# Reading side-chain swaps in a nanobody against a Bradyrhizobium response regulator

The target, from a response regulator transcription factor of Bradyrhizobium liaoningense: MAAGRVAICPEISEAIARSRLQDDASVIDTLSPREFEILRMLLDGRSAEEIAAAFNLSPKTVSNYHYAIKSKLGVSSDVELVLFGLRSSLIALVEERKH

The starting nanobody: DVQLVESGGGLVQAGGSLRVSCAASGRTFSNYIMGWFRQAPGKEREFVAAISIFGLSTYYADSVKGRFTISRDSAKNTVYLQMNSLKPEDTAVYYCAAMRPPFRPDRFGEEAYDYWGQGTQVTVSS

In silico complex, binder last:
Amino acid sequence: MAAGRVAICPEISEAIARSRLQDDASVIDTLSPREFEILRMLLDGRSAEEIAAAFNLSPKTVSNYHYAIKSKLGVSSDVELVLFGLRSSLIALVEERKH
Amino acid sequence: DVQLVESGGGLVQAGGSLRVSCAASGRTFSNYIMGWFRQAPGKEREFVAAISIFGLSTYYADSVKGRFTISRDSAKNTVYLQMNSLKPEDTAVYYCAAMRPPFRPDRFGEEAYDYWGQGTQVTVSS
């Protein structure tokens, strides 16, 4: 299982990830700055109410952002949103193995 | 950019099964929503099935639900349409199509798809 991104991402994946991340980066670049901030909170597991409070928005407006973000990333569900976050290195799995 | 090449069409008896394949070329296949359309002689091309970028959501025309299964294999850059319980009405040229984001989940008409293959003939005899 791969290690977390903090200790490894800039050194190990720079050459390899550039090709893969260019495709995901192109899609991520279609997000507005506000959409990207909300995406980060969604991937952190924040509720619509927490997001609404953070940006002084209504819950309906947050729901509209949530839908728009999924549409722009080409994902059809929150499960796919998490998978996109993992593939694009926006989130990392917790490594539990030691050697 | 993306090139789509269908294969696996042929002649099959009613009640039979057939799998058609679509090989996509291009390093951005993982960001494409893939679909199948079909066109019978003298008719307009119609939606058959679509699959999301990770394969976790699938969509079907009512006429094929329960009989057809769309799937994708990211390792082979290939999309499949498994067609079971085939009927003579399924006779058509089957086209693979690809849509780049943004995904438009209420748009399964052909105008939503940017790239198309040349098609593979499926003929179901009675």

The site is mostly helical, spanning target I16 to V27, Y67 to L73 and V79 to R87, plus a loop from G74 to S77. Initially, the binder's CDR1 makes polar contacts with target D23 and R87, CDR2 covers G74 to R87, and CDR3 lies along S71 to G74. Numbering is sequential along each chain, not by an antibody scheme.

Every structure and binding outcome here is computed, with nothing measured. Each variant modifies the current lead and is compared with it.

## P to G at position 101

What does removing this CDR3 ring do? The swap is predicted to be neutral, so the starting design remains the current lead. Binder P101 packs against target L73 and G74, whereas glycine only grazes S71 and K72. Binder N31 also loses its bond to the target's D23 backbone, but new contacts may compensate, including a salt bridge from binder R100 to D23.

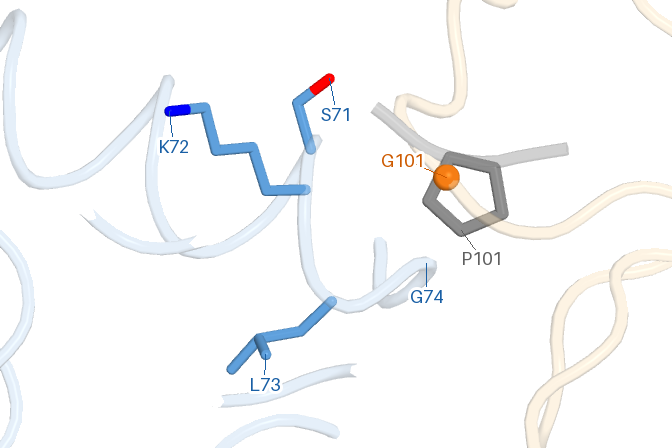
P to G at 101 near target S71 to G74, with the old side chain gray, the new orange and target residues blue. Throughout, dashed lines are the polar contacts of just the one model drawn; some don't hold up in repeat predictions, and the text doesn't count them.

## S to Q at position 57

How does a longer polar residue fare here in CDR2? It is predicted to weaken binding sharply, leaving no reliable pose. Binder S57 hydrogen-bonds to target S76, and glutamine may overshoot so close a partner.

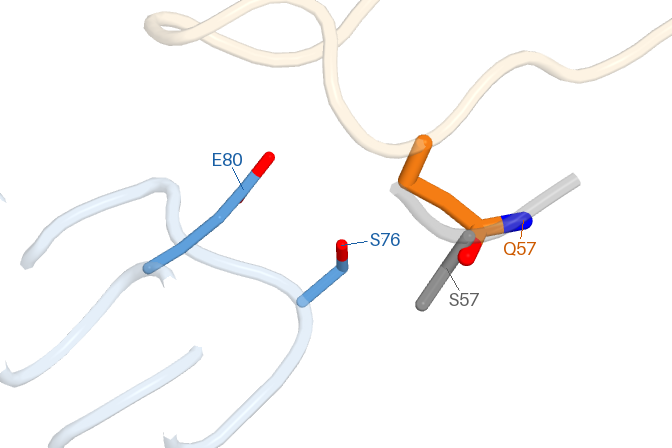
S to Q at 57 near target S76 and E80.

## N to Q at position 31

What follows from lengthening this CDR1 amide? The variant is predicted to bind far more weakly and cannot be placed confidently. Binder N31 hydrogen-bonds to target R87 and the D23 backbone, a spacing that an extra methylene probably upsets.

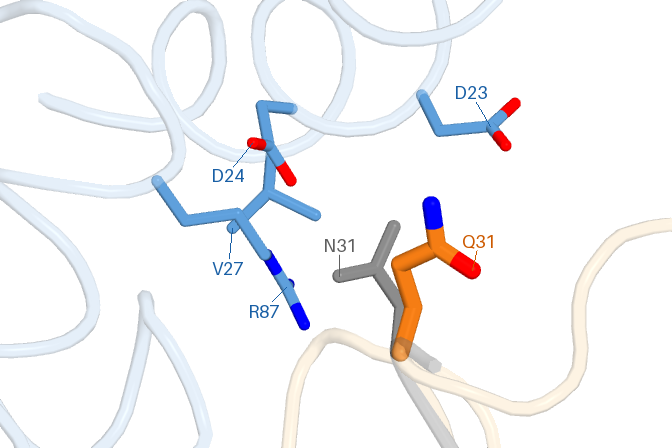
N to Q at 31, overlaid on the earlier pose, near target D23, D24 and R87.

## Y to T at position 59

What happens when this CDR2 residue shrinks? The swap is predicted to be strongly deleterious, with no dependable complex. Binder Y59 only brushes target S76, too little contact to explain the loss.

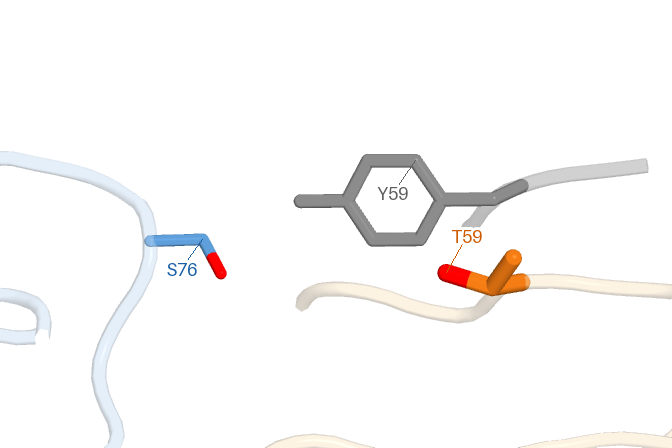
Y to T at 59 near target S76.

## S to K at position 52, G to R at 55, P to T at 101

How do these swaps fare together? They are predicted to weaken binding greatly, and the pose becomes uncertain. In the current lead, binder S52 hydrogen-bonds to target E80, G55 skims it, and P101 rests on L73 and G74. Long cations may crowd E80 despite their complementary charge, but no swap can be singled out.

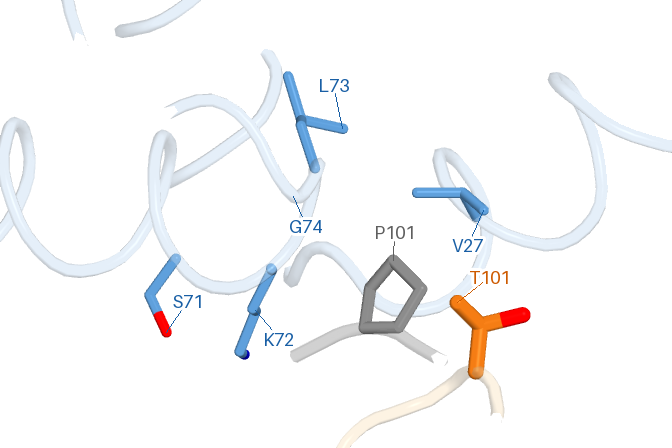
P to T at 101, overlaid on the earlier pose, near target S71 to G74.

## R to D at position 27, Y to Q at 59, F to S at 103

What comes of altering all three loops? Binding is predicted to be much weaker, with no convincing placement. Binder R27's salt bridge to target D23 gives way to possible repulsion, F103's ring leaves target G74, and Y59's ring goes too. Any of these could contribute.

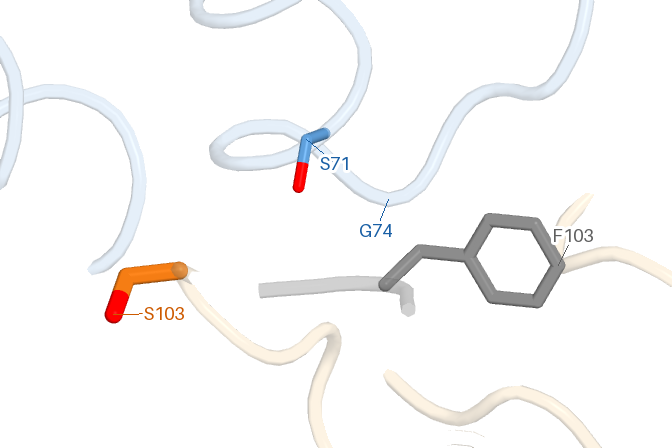
F to S at 103, overlaid on the earlier pose, near target S71 and G74.

## I to A at position 53, P to G at 101, P to R at 105

What does this combination do? It is predicted to be highly deleterious, yielding no trustworthy pose. Binder I53 packs against target G74 and V75, while P105 grazes Y67. Glycine at 101 alone is predicted to be neutral, so lost packing at 53, arginine at 105 or their combined effect with glycine may be responsible.

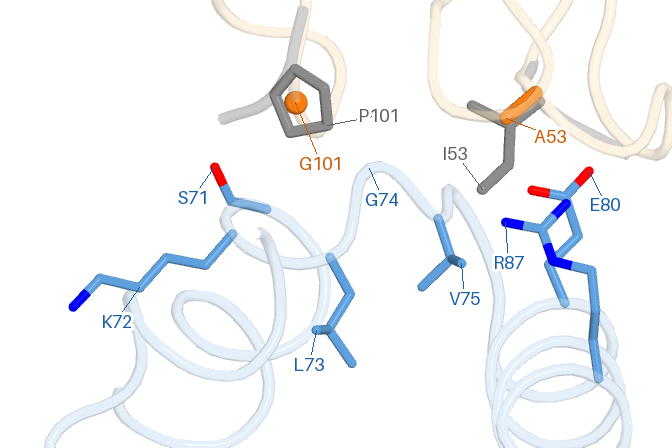
P to G at 101 and I to A at 53, overlaid on the earlier pose, near target S71 to V75.

## S to W at position 30

How does a large ring fare in CDR1? The variant is predicted to bind much more weakly, without a settled pose. Binder S30 bonds to target R87 through its backbone, and tryptophan's bulk may prevent that close approach.

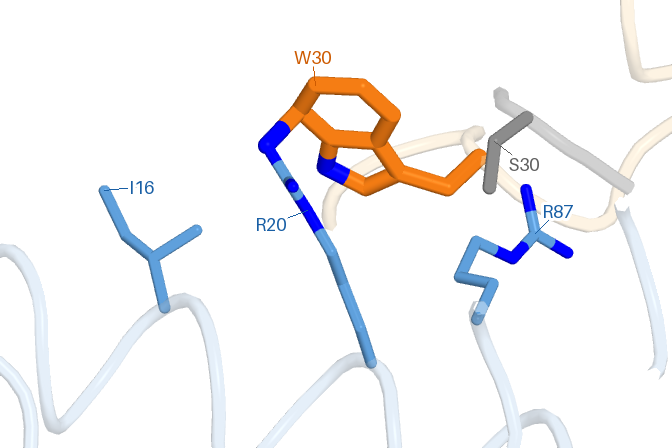
S to W at 30 near target I16, R20 and R87.

## I to N at position 33

What if this CDR1 residue turns polar? The swap is predicted to weaken binding severely, and no reliable complex emerges. Binder I33 hardly meets target G74, so its contacts offer little explanation; it may instead support the binder's loops.

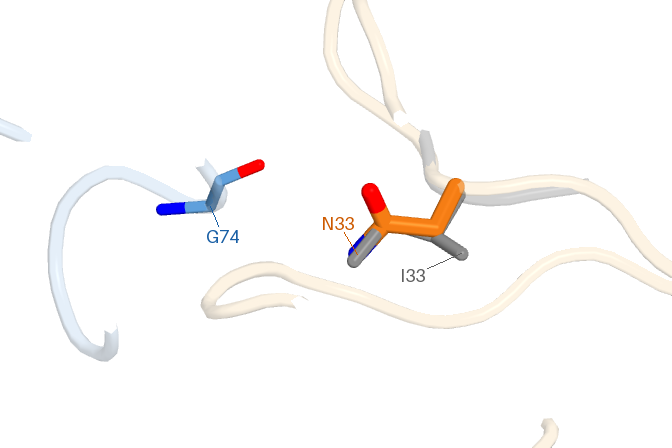
I to N at 33, overlaid on the earlier pose, near target G74.

## T to S at position 28, S to T at 52, R to D at 104

What do these swaps achieve together? They are predicted to strengthen binding, and this variant becomes the current lead. Where binder T28 only brushes target D23, S28 packs on R20 and makes a backbone hydrogen bond with S19. Binder T52 keeps the bond to target E80, and D104 grazes Y67, whereas R104 has no stable partner. Binder R27 gains packing on target S19, and Y59 a bond to S76. The credit is shared.

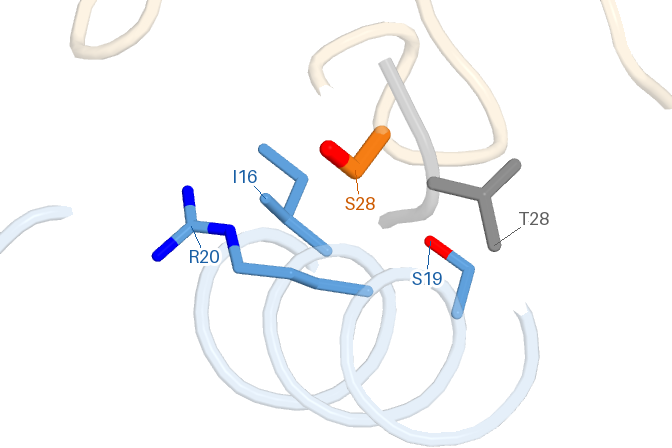
T to S at 28 near target I16, S19 and R20, with the old binder overlaid on the new pose.

## L to I at position 56

Does branching matter at this CDR2 position? The swap is predicted to be neutral and is not kept. Binder L56 packs against target V79 and E80, isoleucine against E80 alone. New packing between binder P101 and target K72 may offset that.

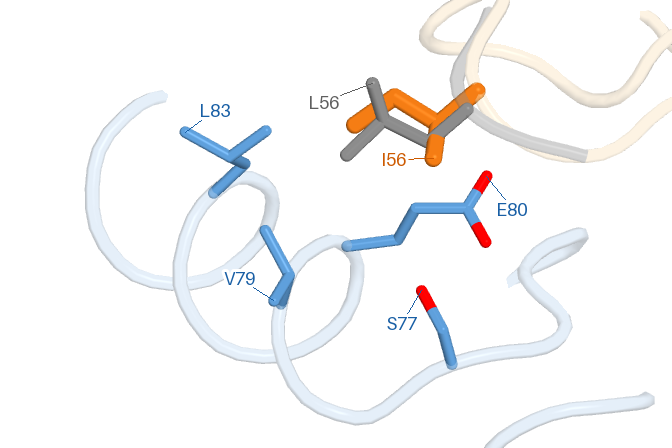
L to I at 56 near target V79 and E80.

## D to G at position 106, E to P at 110, A to E at 112

What does remodelling this CDR3 stretch do? Predicted binding is essentially unchanged, and the current lead stays. These positions have no lasting target contact before or after, although binder D104 gains a hydrogen bond to target Y67.

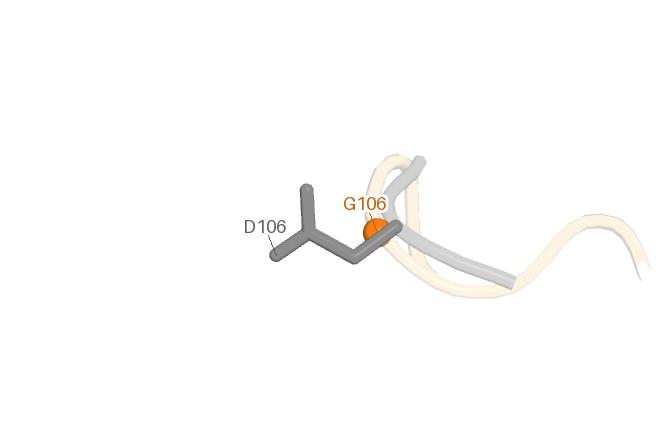
D to G at 106, with no target residue near enough to show.

## T to N at position 52

How does an amide compare with a hydroxyl here? The variant is predicted to bind more weakly. Binder N52 still bonds to target E80, but L56 loses V79, S57 its bond to S76, and R27 its packing on S19. Although binder P101 and P102 gain target K72, the amide seems to seat CDR2 less well than a compact hydroxyl does.

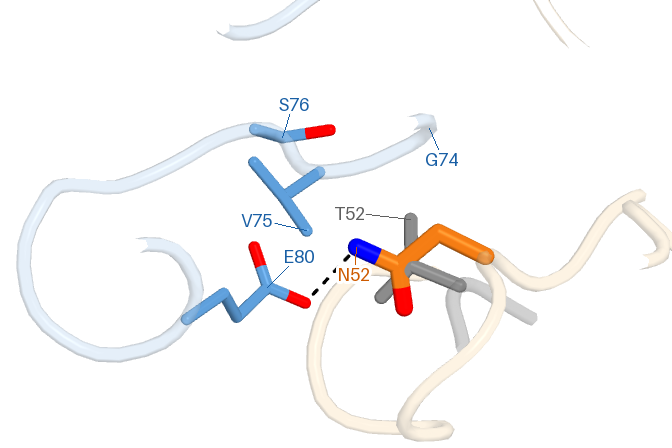
T to N at 52 near target S76 and E80.

## N to T at position 31

What does a short, branched residue do here? The swap is predicted to be beneficial, giving a new current lead. Binder T31 gives up asparagine's bond to the target's D23 backbone but keeps packing on D23 and bonding to D24 and R87. It also packs on target V27. Given glutamine's outcome, this spot seems to suit a compact polar residue with some nonpolar surface.

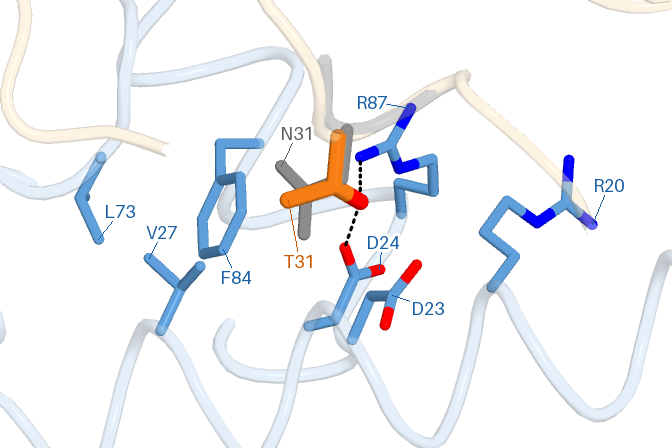
N to T at 31 near target D23, D24, V27 and R87.

## F to Y at position 103

What does adding a hydroxyl to this ring do? It is predicted to weaken binding substantially. Binder Y103 keeps its backbone bonding to target S71 and adds packing on S71 and G74. However, binder T31 loses its bonds to target D24 and R87, and S28 its packing on I16. A shift of the binder may trade CDR1's hold for these local gains.

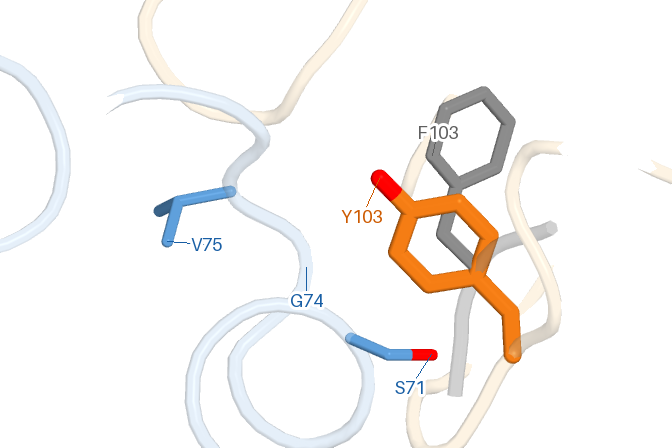
F to Y at 103 near target S71, G74 and V75.

## S to E at position 28, T to S at 52, P to K at 101

How does this set fare? It is predicted to be strongly deleterious, leaving the pose unresolved. In the current lead, binder S28 lies against target I16 and R20, T52 bonds to E80, and P101 packs on V27 and K72 to G74. Serine at 52 also bonds to E80 in the starting design, so the long charged residues are likelier causes, though neither is isolated.

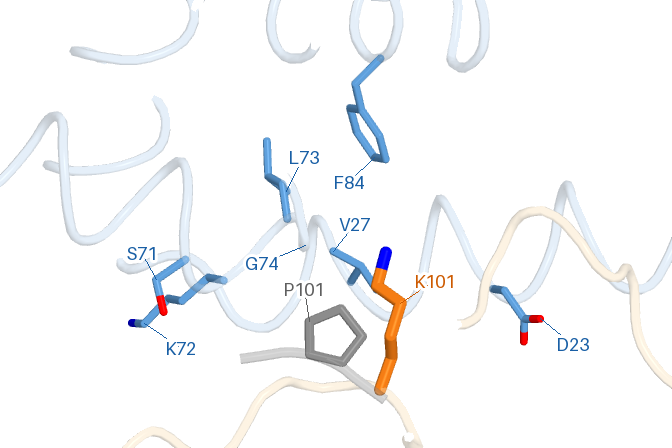
P to K at 101, overlaid on the earlier pose, near target V27 and K72 to G74.

## S to Q at position 30, I to R at 33, G to P at 55

What results from these CDR1 and CDR2 swaps? The variant is predicted to bind far more weakly, with no credible placement. Binder S30's backbone bonds to target R87, while I33 and G55 skim G74 and E80 respectively. Added bulk, a new charge or proline's restricted backbone could each interfere.

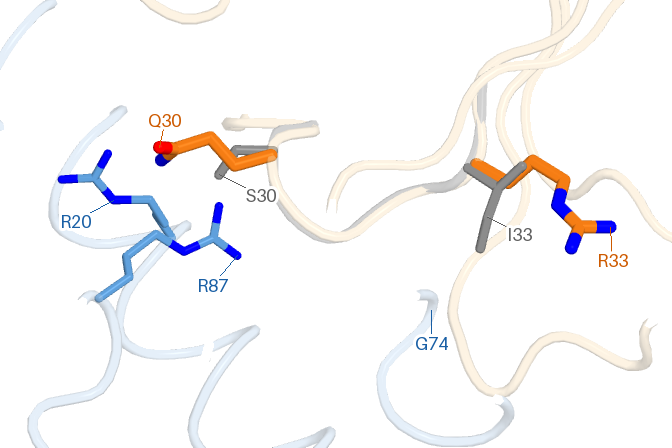
S to Q at 30 and I to R at 33, overlaid on the earlier pose, near target R20, G74 and R87.

## M to K at position 99

What does a charge at the base of CDR3 do? The swap is predicted to strengthen binding and joins the current lead. Neither methionine nor lysine holds a persistent target contact, so the contacts do not explain the gain.

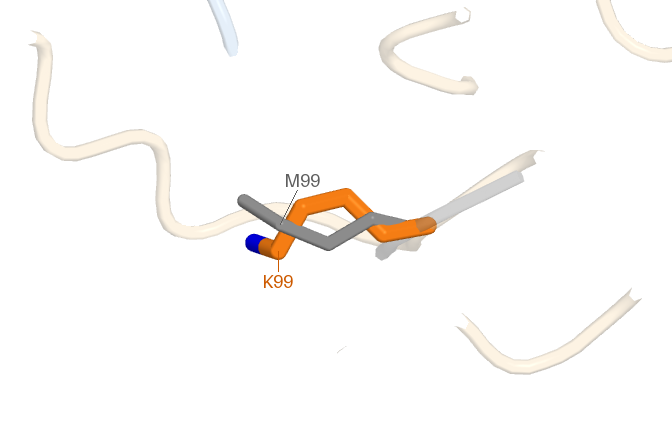
M to K at 99, with no target residue near enough to show.

## What the target wants

The best design carries S28, T31, T52, K99 and D104. It is predicted to bind far more tightly than the start, with a moderately confident interface.

Its sequence: DVQLVESGGGLVQAGGSLRVSCAASGRSFSTYIMGWFRQAPGKEREFVAAITIFGLSTYYADSVKGRFTISRDSAKNTVYLQMNSLKPEDTAVYYCAAKRPPFDPDRFGEEAYDYWGQGTQVTVSS

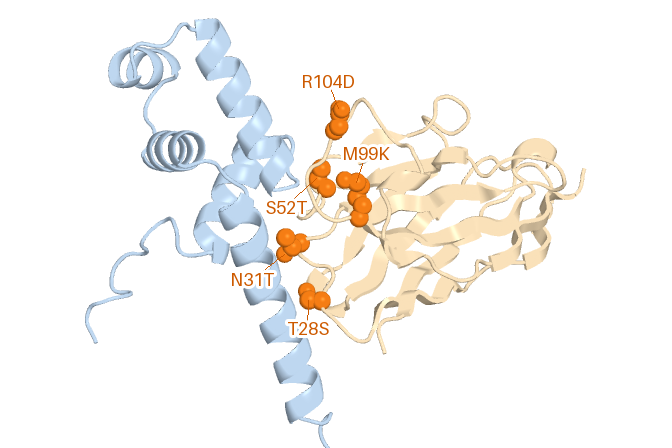
The final complex, with the target pale blue, the binder pale orange and the changed side chains as orange spheres.

In CDR1, the predictions favor small residues at binder 28 and 30 near target R20, and threonine at 31 between D23, D24, V27 and R87. Binder R27 and R100 supply positive charge for target D23.

In CDR2, they favor short hydroxyl side chains at binder 52 and 57 for target E80 and S76, with Y59 also reaching S76. Hydrophobic binder I53 and F54 cover target V75 and F84, though neither is varied alone, and 56 accepts leucine or isoleucine.

In CDR3, binder P101 packs against target V27, L73 and G74, although glycine is tolerated in the starting design. Phenylalanine is preferred at 103, whose backbone pairs with target S71, and lysine at 99.

The predictions argue against glutamine at binder 31 or 57, tryptophan at 30, asparagine at 33 or 52, threonine at 59 and tyrosine at 103. Even a residue with little target contact can matter.